Client: The target is an NYN domain-containing protein from Actinomycetota.
Target sequence: MPRRPARRAATPASQPPDASTQRTVLVDAENVRRSIWPNIPGDELVALSEDWAREHEVDVVVVFEREGETADEWLIREAARFSPYWLVTSDRELRELAGRGAERVIGGGSFARELLKRR
Starting nanobody, numbered straight along the chain: QVQLQESGGGLVQAGGSLRLSCVASGRPTSEDLMVWFRQAPGKERKFVAAILDEYTRYAESVKGRFTISRDNAKNTVHLQMNSLKPEDTAVYYCHSTDIETMEQYWGKGTQVTVSS

Modelled complex:
Amino acid sequence: MPRRPARRAATPASQPPDASTQRTVLVDAENVRRSIWPNIPGDELVALSEDWAREHEVDVVVVFEREGETADEWLIREAARFSPYWLVTSDRELRELAGRGAERVIGGGSFARELLKRR
Amino acid sequence: QVQLQESGGGLVQAGGSLRLSCVASGRPTSEDLMVWFRQAPGKERKFVAAILDEYTRYAESVKGRFTISRDNAKNTVHLQMNSLKPEDTAVYYCHSTDIETMEQYWGKGTQVTVSS
């Protein structure tokens, strides 16, 4: 059963972003963490994404599956509320359904490698 | 500005079929992201199916039973619902997103009731 994205430091689950000028980066967590071997643990993905976002002066939302809703379903519904936003996923259909309105779409593997350079 | 009107809901026995329609007015929505959601009493609104151009996505609970389609000549999106179950009982909402402006629109909903 899909679960609501777990509350992590980088996930403002109860509130849309209020900043009008700062980019929000929406991360398809399972796509990114599974794009590289060994897979990135979920807690580490959140921590690395937050560090990366701070360095690049952007907001980040790392989206995990939650009860009643997959990450894909949440992104398809919610991404427009974060405009201007970047989407991080290599899922072809999701890139079209949630990423057509994105300012930029980044591959899951490319993002994973960028995050791991910071270790 | 877009107005969305759903139709085709009703009462049906389990195993039956219904076809929902969502007619848009105000402007063409052929390039919009169109989504069906549903809301059972006392529950959150849940994703059912989405269509943008030739791309579609379905909730796991409806795959193989529901089909989303678009008739651009009539500015209409359909949801064909087959093999209905009591668990499909909900108000079904049509939703559109203009992907150039990111404006979103909701319909008023249509009730689907599936009796056992």
Structures and outcomes here are all computed, not measured: each effect we discuss rests on how a structure prediction model scores the interface. The first trial makes one mutation in CDR1, Val35 to Gln, replacing a small nonpolar side chain with a longer polar one. How does it compare with the starting design?

Consultant: It is much less likely to bind, by the model, so the starting design remains the parent. Val35 makes only a slight contact with the target's Ile76. With Gln35, the model no longer places the nanobody reliably, so there are no new contacts to trust. A plausible reason is that a bulkier, polar group is unwelcome in a nonpolar spot.

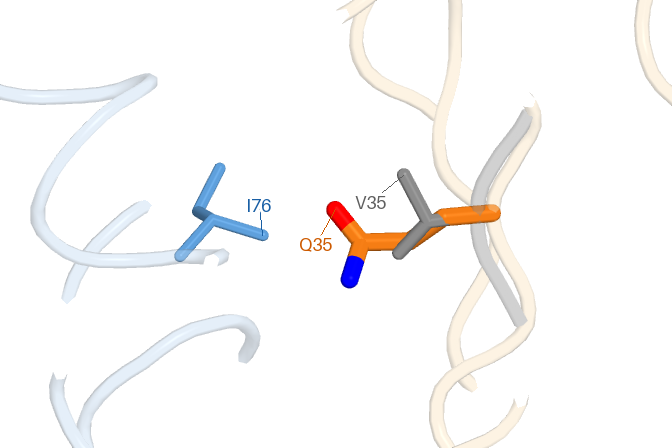
The Val35 to Gln mutation, with the old side chain gray, the new one orange and the target's Ile76 blue, the variant being laid onto the parent's pose. Dashes in these pictures mark polar contacts in a single prediction; some don't hold up in repeat predictions, and the text doesn't count them.

Client: The second trial pairs two mutations: Leu33 to Pro in CDR1 and Leu52 to Ile in CDR2. What happens?

Consultant: The pair is predicted to be severely damaging, and the parent stays. In the parent, Leu33 rests against the target's Ile76, while Leu52 covers the target's Leu97 and Arg100. Neither contact can be read in the variant, because its predicted placement is unreliable. Pro is rigid and could disturb the CDR1 loop, but the two mutations arrive together, so the damage can't be assigned to either one.

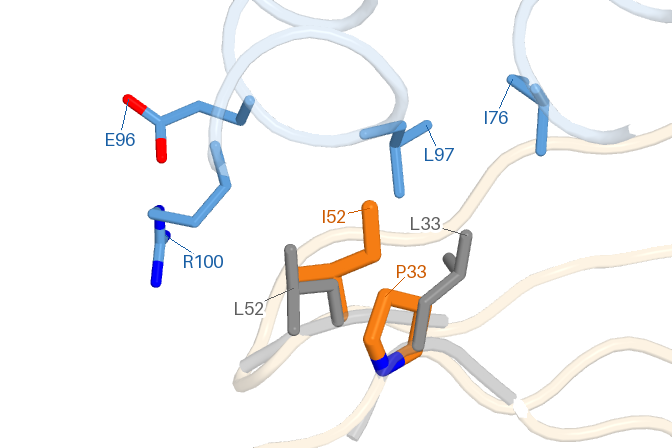
The Leu33 to Pro and Leu52 to Ile mutations near the target's Ile76, Glu96, Leu97 and Arg100, the variant being laid onto the parent's pose.

Client: Next is Gln104 to Glu, in CDR3. It keeps the side chain's size roughly the same but adds a negative charge. Does that matter?

Consultant: Hardly: it is predicted to be tolerated, scoring about level with the parent, and it is not carried forward. Gln104 lies lightly against the target's Arg77, Ala80 and Arg81. Glu104 rests more firmly on Ala80, yet no salt bridge to either arginine appears. That may be why the added charge brings no predicted gain.

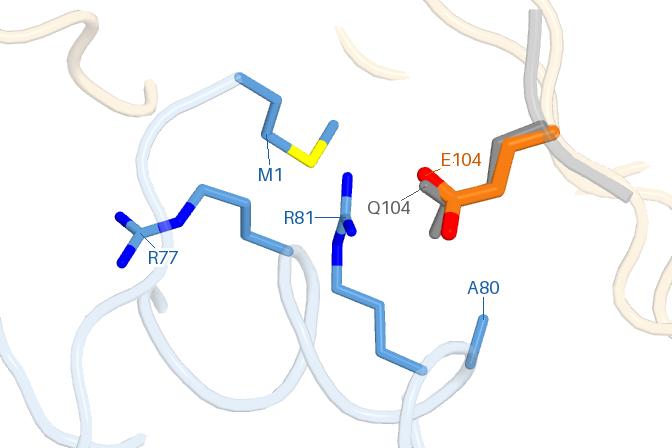
The Gln104 to Glu mutation, drawn with the target's Met1, Arg77, Ala80 and Arg81.

Client: The fourth trial returns to CDR2 with a single mutation, Leu52 to Asn. What does the model say?

Consultant: This variant heavily underperforms the parent in silico and is dropped. Leu52 sits against the target's Leu97 and the side chain of its Arg100. Once Asn replaces it, the model has no dependable binding arrangement to offer. Asn is polar and a poor partner for Leu97, which probably explains the loss. Since this mutation is made alone, the result belongs to position 52.

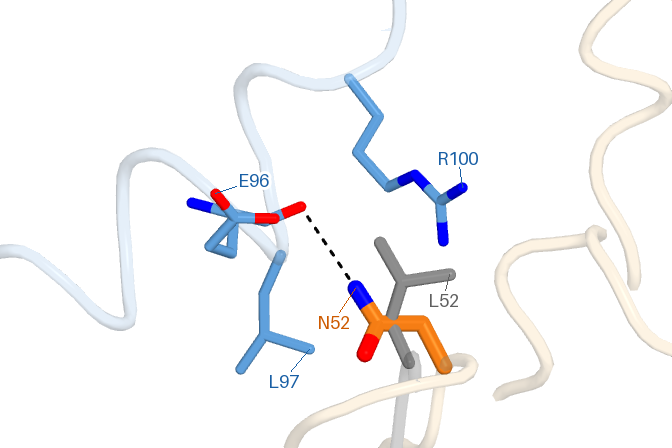
The Leu52 to Asn mutation beside the target's Glu96, Leu97 and Arg100.

Client: Val35 comes up again, this time changed to Thr. Thr is close to Val in size but carries a hydroxyl group. Is the outcome any different from Gln?

Consultant: No, it is again predicted to destabilize the complex strongly, and the parent is unchanged. The light touch on the target's Ile76 can't be recovered from an uncertain prediction. Because Thr nearly matches Val in size, polarity looks like the likelier problem, and that reading fits Gln as well. The contact is so slight, though, that it explains little by itself.

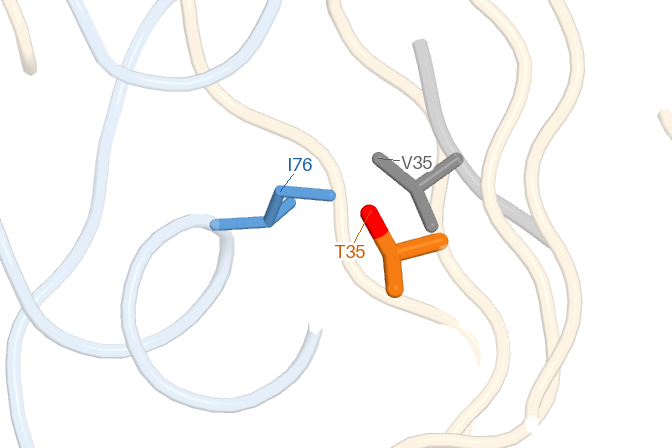
The Val35 to Thr mutation next to the target's Ile76.

Client: The sixth trial changes two CDR2 residues, Leu52 to Pro and Tyr55 to Arg. How does the pair fare?

Consultant: Very badly: by the model it is far less likely to bind than the parent, which stays in place. Leu52 covers the target's Leu97 and Arg100, and Tyr55 lies against its Glu96 and Leu97. The prediction for the variant is too unsure to show whether Arg55 reaches any acidic residue. The nonpolar cover and the aromatic ring both disappear, so the trial can't say which loss weighs more.

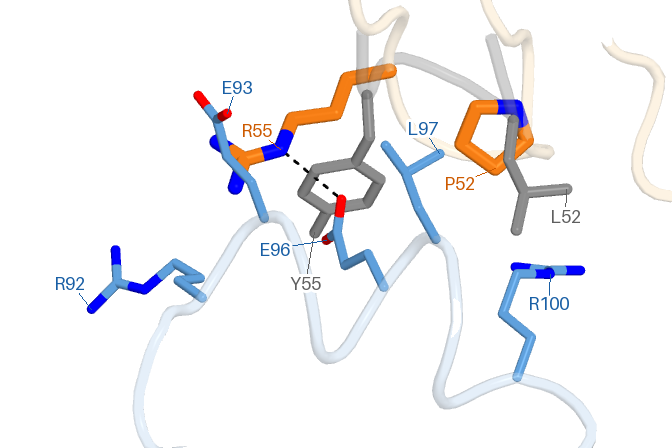
The Leu52 to Pro and Tyr55 to Arg mutations, with the target's Arg92, Glu93, Glu96, Leu97 and Arg100.

Client: Now Asp53 to Gly, also in CDR2. This removes the whole side chain along with its charge. What is the effect?

Consultant: The mutation is predicted to be highly damaging, and the parent keeps Asp53. That residue forms a salt bridge with the target's Arg100. Gly has no side chain with which to replace it, and the model loses its grip on where the nanobody sits. Losing the opposite charge is the simplest explanation, and here a single mutation carries the whole effect.

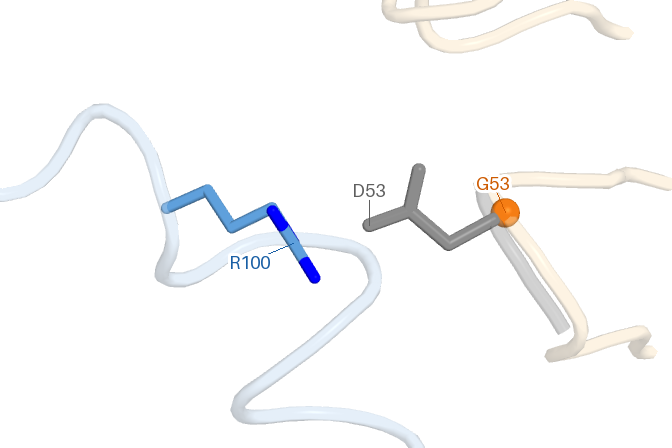
The Asp53 to Gly mutation facing the target's Arg100.

Client: The eighth trial combines Leu33 to Ile in CDR1 with Gln104 to Lys in CDR3. One keeps a nonpolar side chain, and the other adds a positive charge. What comes of it?

Consultant: The combination underperforms in silico by a wide margin, so neither mutation is kept. Leu33 normally meets the target's Ile76, and Gln104 lightly touches its Arg77, Ala80 and Arg81. No new contact is dependable. Lys104 would bring positive charge near two arginines, which may be unfavorable, but the change at Leu33 could be equally to blame.

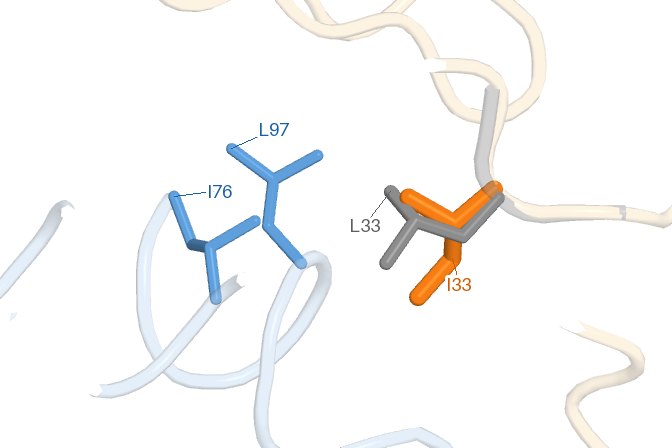
The Leu33 to Ile mutation near the target's Ile76 and Leu97, the variant being laid onto the parent's pose.

Client: Two more CDR2 mutations come together in the ninth trial: Ile51 to Leu and Tyr55 to Ile. Every new side chain is nonpolar. Is that enough?

Consultant: Not according to the prediction, which makes the pair damaging, though less drastically than the trials that fail most heavily. The parent stays. Ile51 only grazes the target's Leu97, whereas Tyr55 covers both Glu96 and Leu97. Ile55 lacks the aromatic ring and hydroxyl of Tyr, which may weaken that cover. Still, Ile51 changes too, and the variant's own contacts are unclear.

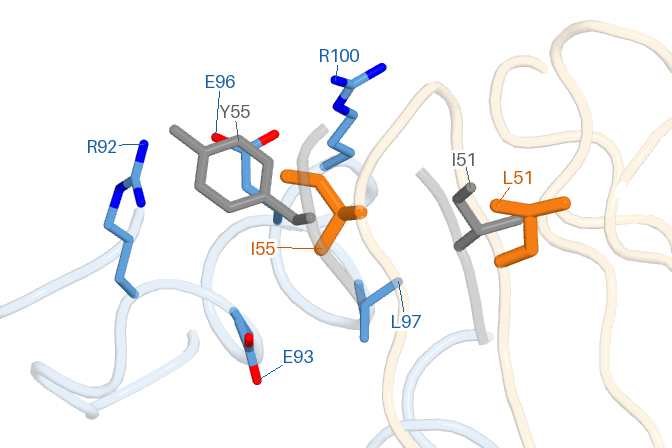
The Ile51 to Leu and Tyr55 to Ile mutations with the target's Arg92, Glu93, Glu96, Leu97 and Arg100.

Client: The tenth trial changes Leu33 to Asn in CDR1 and Ile99 to Val in CDR3. How does it score?

Consultant: It is predicted to be about neutral, level with the parent, and is not adopted. The similar score hides a different binding arrangement. In the parent, Leu33 meets the target's Ile76 and Ile99 meets its Arg100. In the variant, the side chain of Asn33 hydrogen-bonds to the backbone of the target's Trp37, and Val99 lies against Gly109. This result therefore doesn't show that Asn33 or Val99 suits the original site.

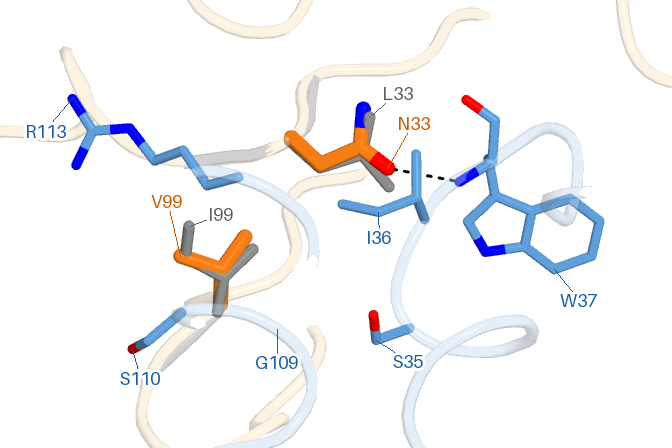
The Leu33 to Asn and Ile99 to Val mutations with the target's Ser35, Ile36, Trp37, Gly109, Ser110 and Arg113, the old binder being laid onto the new pose.

Client: Next comes a single CDR3 mutation, His95 to Trp, which puts in a much larger aromatic side chain. What does it do?

Consultant: It is predicted to be advantageous, a plain improvement, and the variant becomes the parent. His95 has no lasting contact with the target, while Trp95 lies against the target's Arg77. A large, flat aromatic ring can pair well with an arginine side chain, which is a reasonable explanation for the gain. There is a small cost: Arg57 no longer rests on the target's Leu97, though its salt bridges remain.

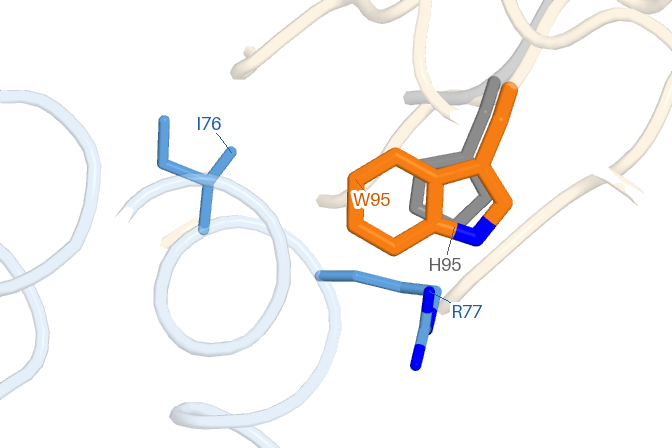
The His95 to Trp mutation beside the target's Ile76 and Arg77.

Client: With Trp95 in the parent, the twelfth trial adds Leu52 to Ile in CDR2 and Glu100 to Lys in CDR3. The second reverses a charge. What is the result?

Consultant: The double variant outperforms the parent in silico, again by a plain step, and both mutations are carried forward. Ile52 keeps the contacts with the target's Leu97 and Arg100 and gains one with Glu96. Tyr55, however, gives up its contact with Leu97. Position 100 has no steady contact before or after, so any help from Lys100 would have to be indirect. The extra contact at Ile52 is suggestive, but the credit can't be divided.

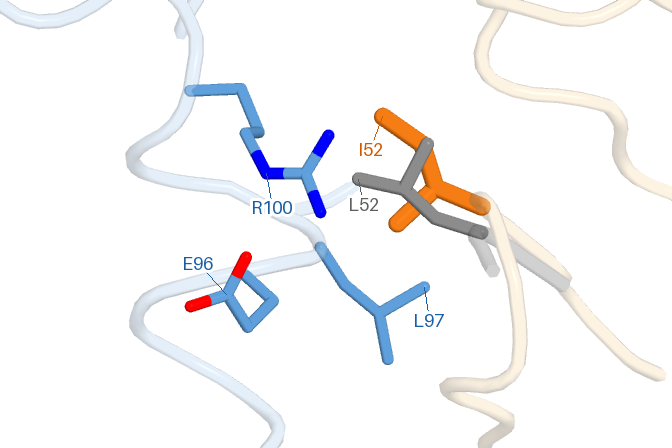
The Leu52 to Ile mutation with the target's Glu96, Leu97 and Arg100.

Client: The parent now carries Trp95, Ile52 and Lys100. The thirteenth trial changes Leu33 to Met, another nonpolar side chain, and nothing else. Does it hold up?

Consultant: No, it is predicted to destabilize the complex severely, and Leu33 is retained. Leu33 rests on the target's Ile76, and with Met33 the model can't settle on a convincing arrangement. Met is nonpolar too, so greasiness alone doesn't seem to be enough here. The longer, more flexible side chain may simply fit less well.

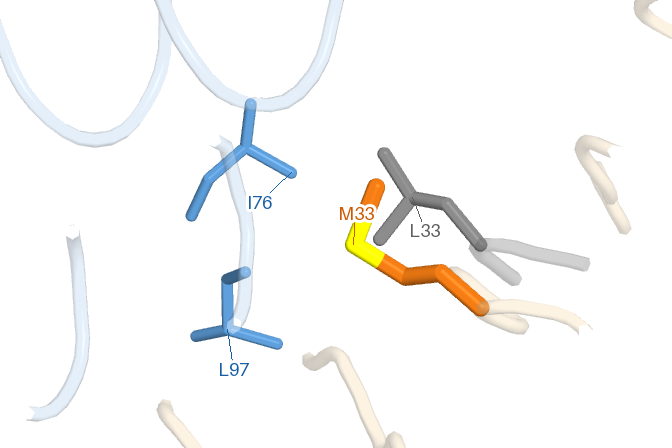
The Leu33 to Met mutation near the target's Ile76 and Leu97.

Client: The fourteenth trial brings in two histidines, Leu33 to His in CDR1 and Arg57 to His in CDR2. What does the model make of them?

Consultant: They are much less likely to support binding, by the model, and the parent is unchanged. Arg57 forms salt bridges with three acidic target residues, Asp72, Asp91 and Glu93, and also lies against Ile76, which Leu33 touches as well. His is shorter than Arg and carries a weaker positive charge, so it is a doubtful replacement. With Leu33 lost at the same time, the cause remains shared.

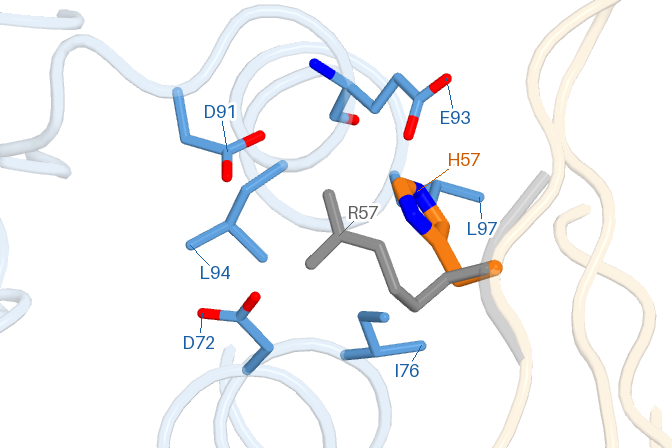
The Arg57 to His mutation with the target's Asp72, Ile76, Asp91, Glu93, Leu94 and Leu97, the variant being laid onto the parent's pose.

Client: Next, Leu33 to Tyr in CDR1 is joined by Thr56 to His in CDR2. Can the site take these larger rings?

Consultant: The prediction says it can't: the pair is heavily damaging and is discarded. Leu33 sits on the target's Ile76, and Thr56 makes only passing contact with Glu93 and Leu97. The variant gives no firm picture of either new ring. Extra bulk may crowd the interface, but this trial doesn't reveal which ring causes trouble.

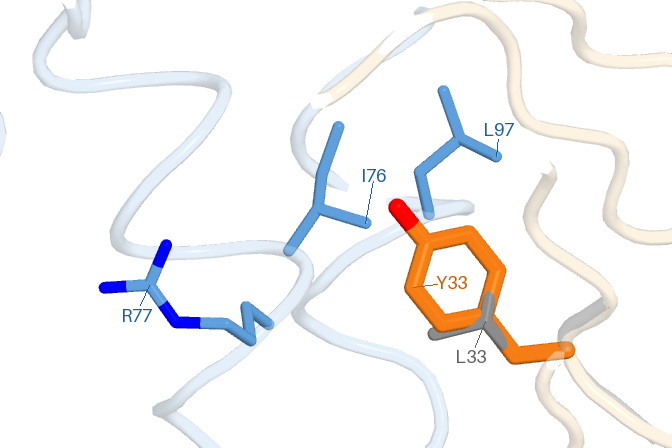
The Leu33 to Tyr mutation beside the target's Ile76, Arg77 and Leu97.

Client: The sixteenth trial changes Arg57 to Lys in CDR2, which keeps the positive charge, and Thr97 to Gly in CDR3. How does that turn out?

Consultant: It falls far below the parent in silico, so Arg57 and Thr97 both stay. Arg57 holds the target's Asp72, Asp91 and Glu93 through salt bridges, and Thr97 lightly touches its Ala80. The predicted complex is too uncertain to show whether Lys57 keeps any of those bridges. Lys may serve three acidic partners less well than Arg, but the change to Gly97 could also contribute.

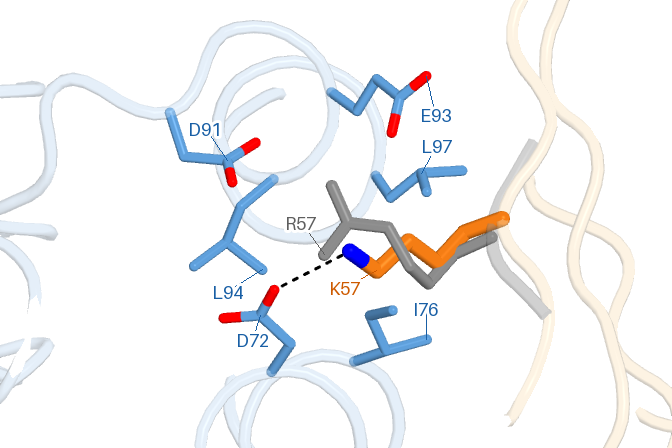
The Arg57 to Lys mutation with the target's Asp72, Ile76, Asp91, Glu93, Leu94 and Leu97.

Client: Arg57 is then changed by itself, to Asn. What does that single mutation show?

Consultant: It is predicted to be strongly damaging, and the parent keeps Arg57. Asn is shorter and uncharged, so it can't form salt bridges with the target's Asp72, Asp91 and Glu93. The binding arrangement becomes unreliable in the model. Loss of positive charge is the likely reason, and no second mutation clouds the result.

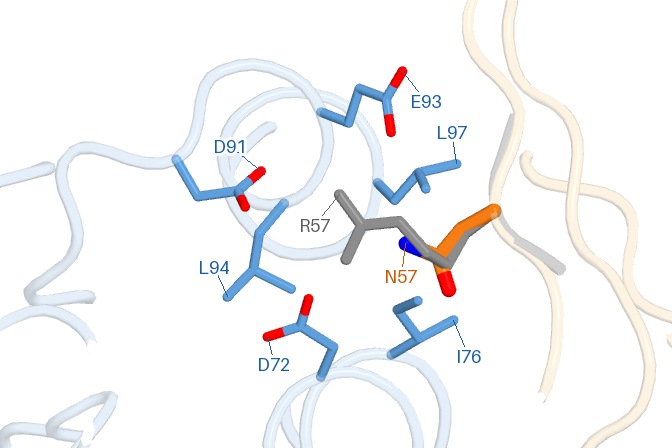
The Arg57 to Asn mutation with the target's Asp72, Ile76, Asp91, Glu93, Leu94 and Leu97.

Client: The eighteenth trial changes Thr97 to Val in CDR3, trading a hydroxyl group for a methyl at almost the same size. What is its effect?

Consultant: It is predicted to stabilize the complex, a plain gain over the parent, and Val97 is carried forward. The contacts don't explain why: Thr97 and Val97 both touch the target's Ala80 only lightly. A nonpolar side chain may suit that neighbor a little better, but this is a tentative reading.

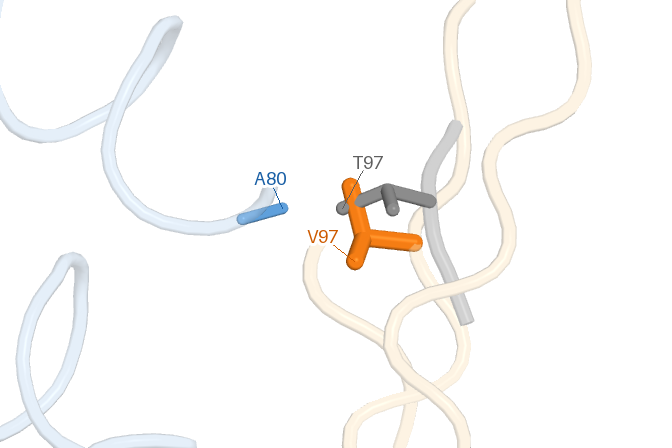
The Thr97 to Val mutation next to the target's Ala80.

Client: Which design is best overall, and what separates it from the start?

Consultant: The best is this latest variant, which carries Ile52, Trp95, Val97 and Lys100. It is predicted to be far better than the starting design, with a confidently modelled interface.
Final nanobody sequence: QVQLQESGGGLVQAGGSLRLSCVASGRPTSEDLMVWFRQAPGKERKFVAAIIDEYTRYAESVKGRFTISRDNAKNTVHLQMNSLKPEDTAVYYCWSVDIKTMEQYWGKGTQVTVSS

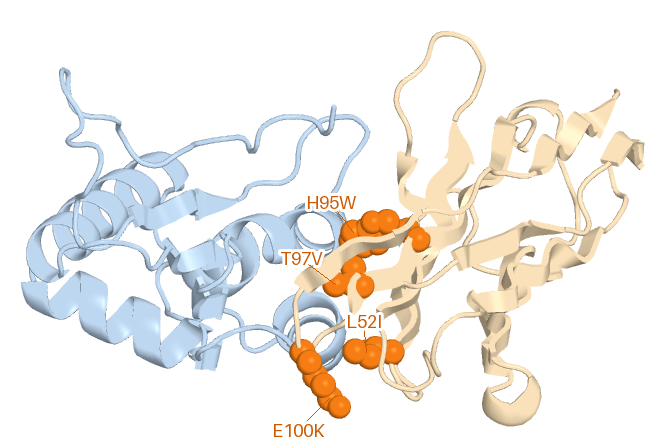
The whole final complex, with the target pale blue, the binder pale orange and the side chains that differ from the start shown as orange spheres.

Client: What, then, does this target want from a binder?

Consultant: The predictions favor a nonpolar core flanked by well-placed charges. At position 33, Leu against the target's Ile76 is the safest choice. Met fails alone, and Pro, Ile, His and Tyr fail in pairs, while Asn appears only in a different arrangement. Position 35 should stay Val, since both polar replacements fail.

In CDR2, position 52 needs a nonpolar side chain against the target's Leu97 and Arg100. Asn is a clear loss, while Ile belongs to a successful pair but also to a failed one. Asp53 is needed to answer Arg100, and Arg57 to answer Asp72, Asp91 and Glu93. Asn can't replace Arg57, and Lys and His remain doubtful because they are tried only alongside other mutations. Tyr55 is best kept, with the same caution about Arg and Ile.

In CDR3, a large aromatic at position 95 suits the target's Arg77, and Val is favored at 97 for reasons the contacts leave open. Position 104 tolerates Glu, whereas Lys appears only in a failed pair. Lys100 comes with a gain but has no steady contact of its own. Phe37, Phe47 and Met102 also contribute contacts and are never varied, so keeping them is prudent rather than proven. Above all, avoid polar side chains at 35 and 52, and avoid removing the charges at 53 and 57.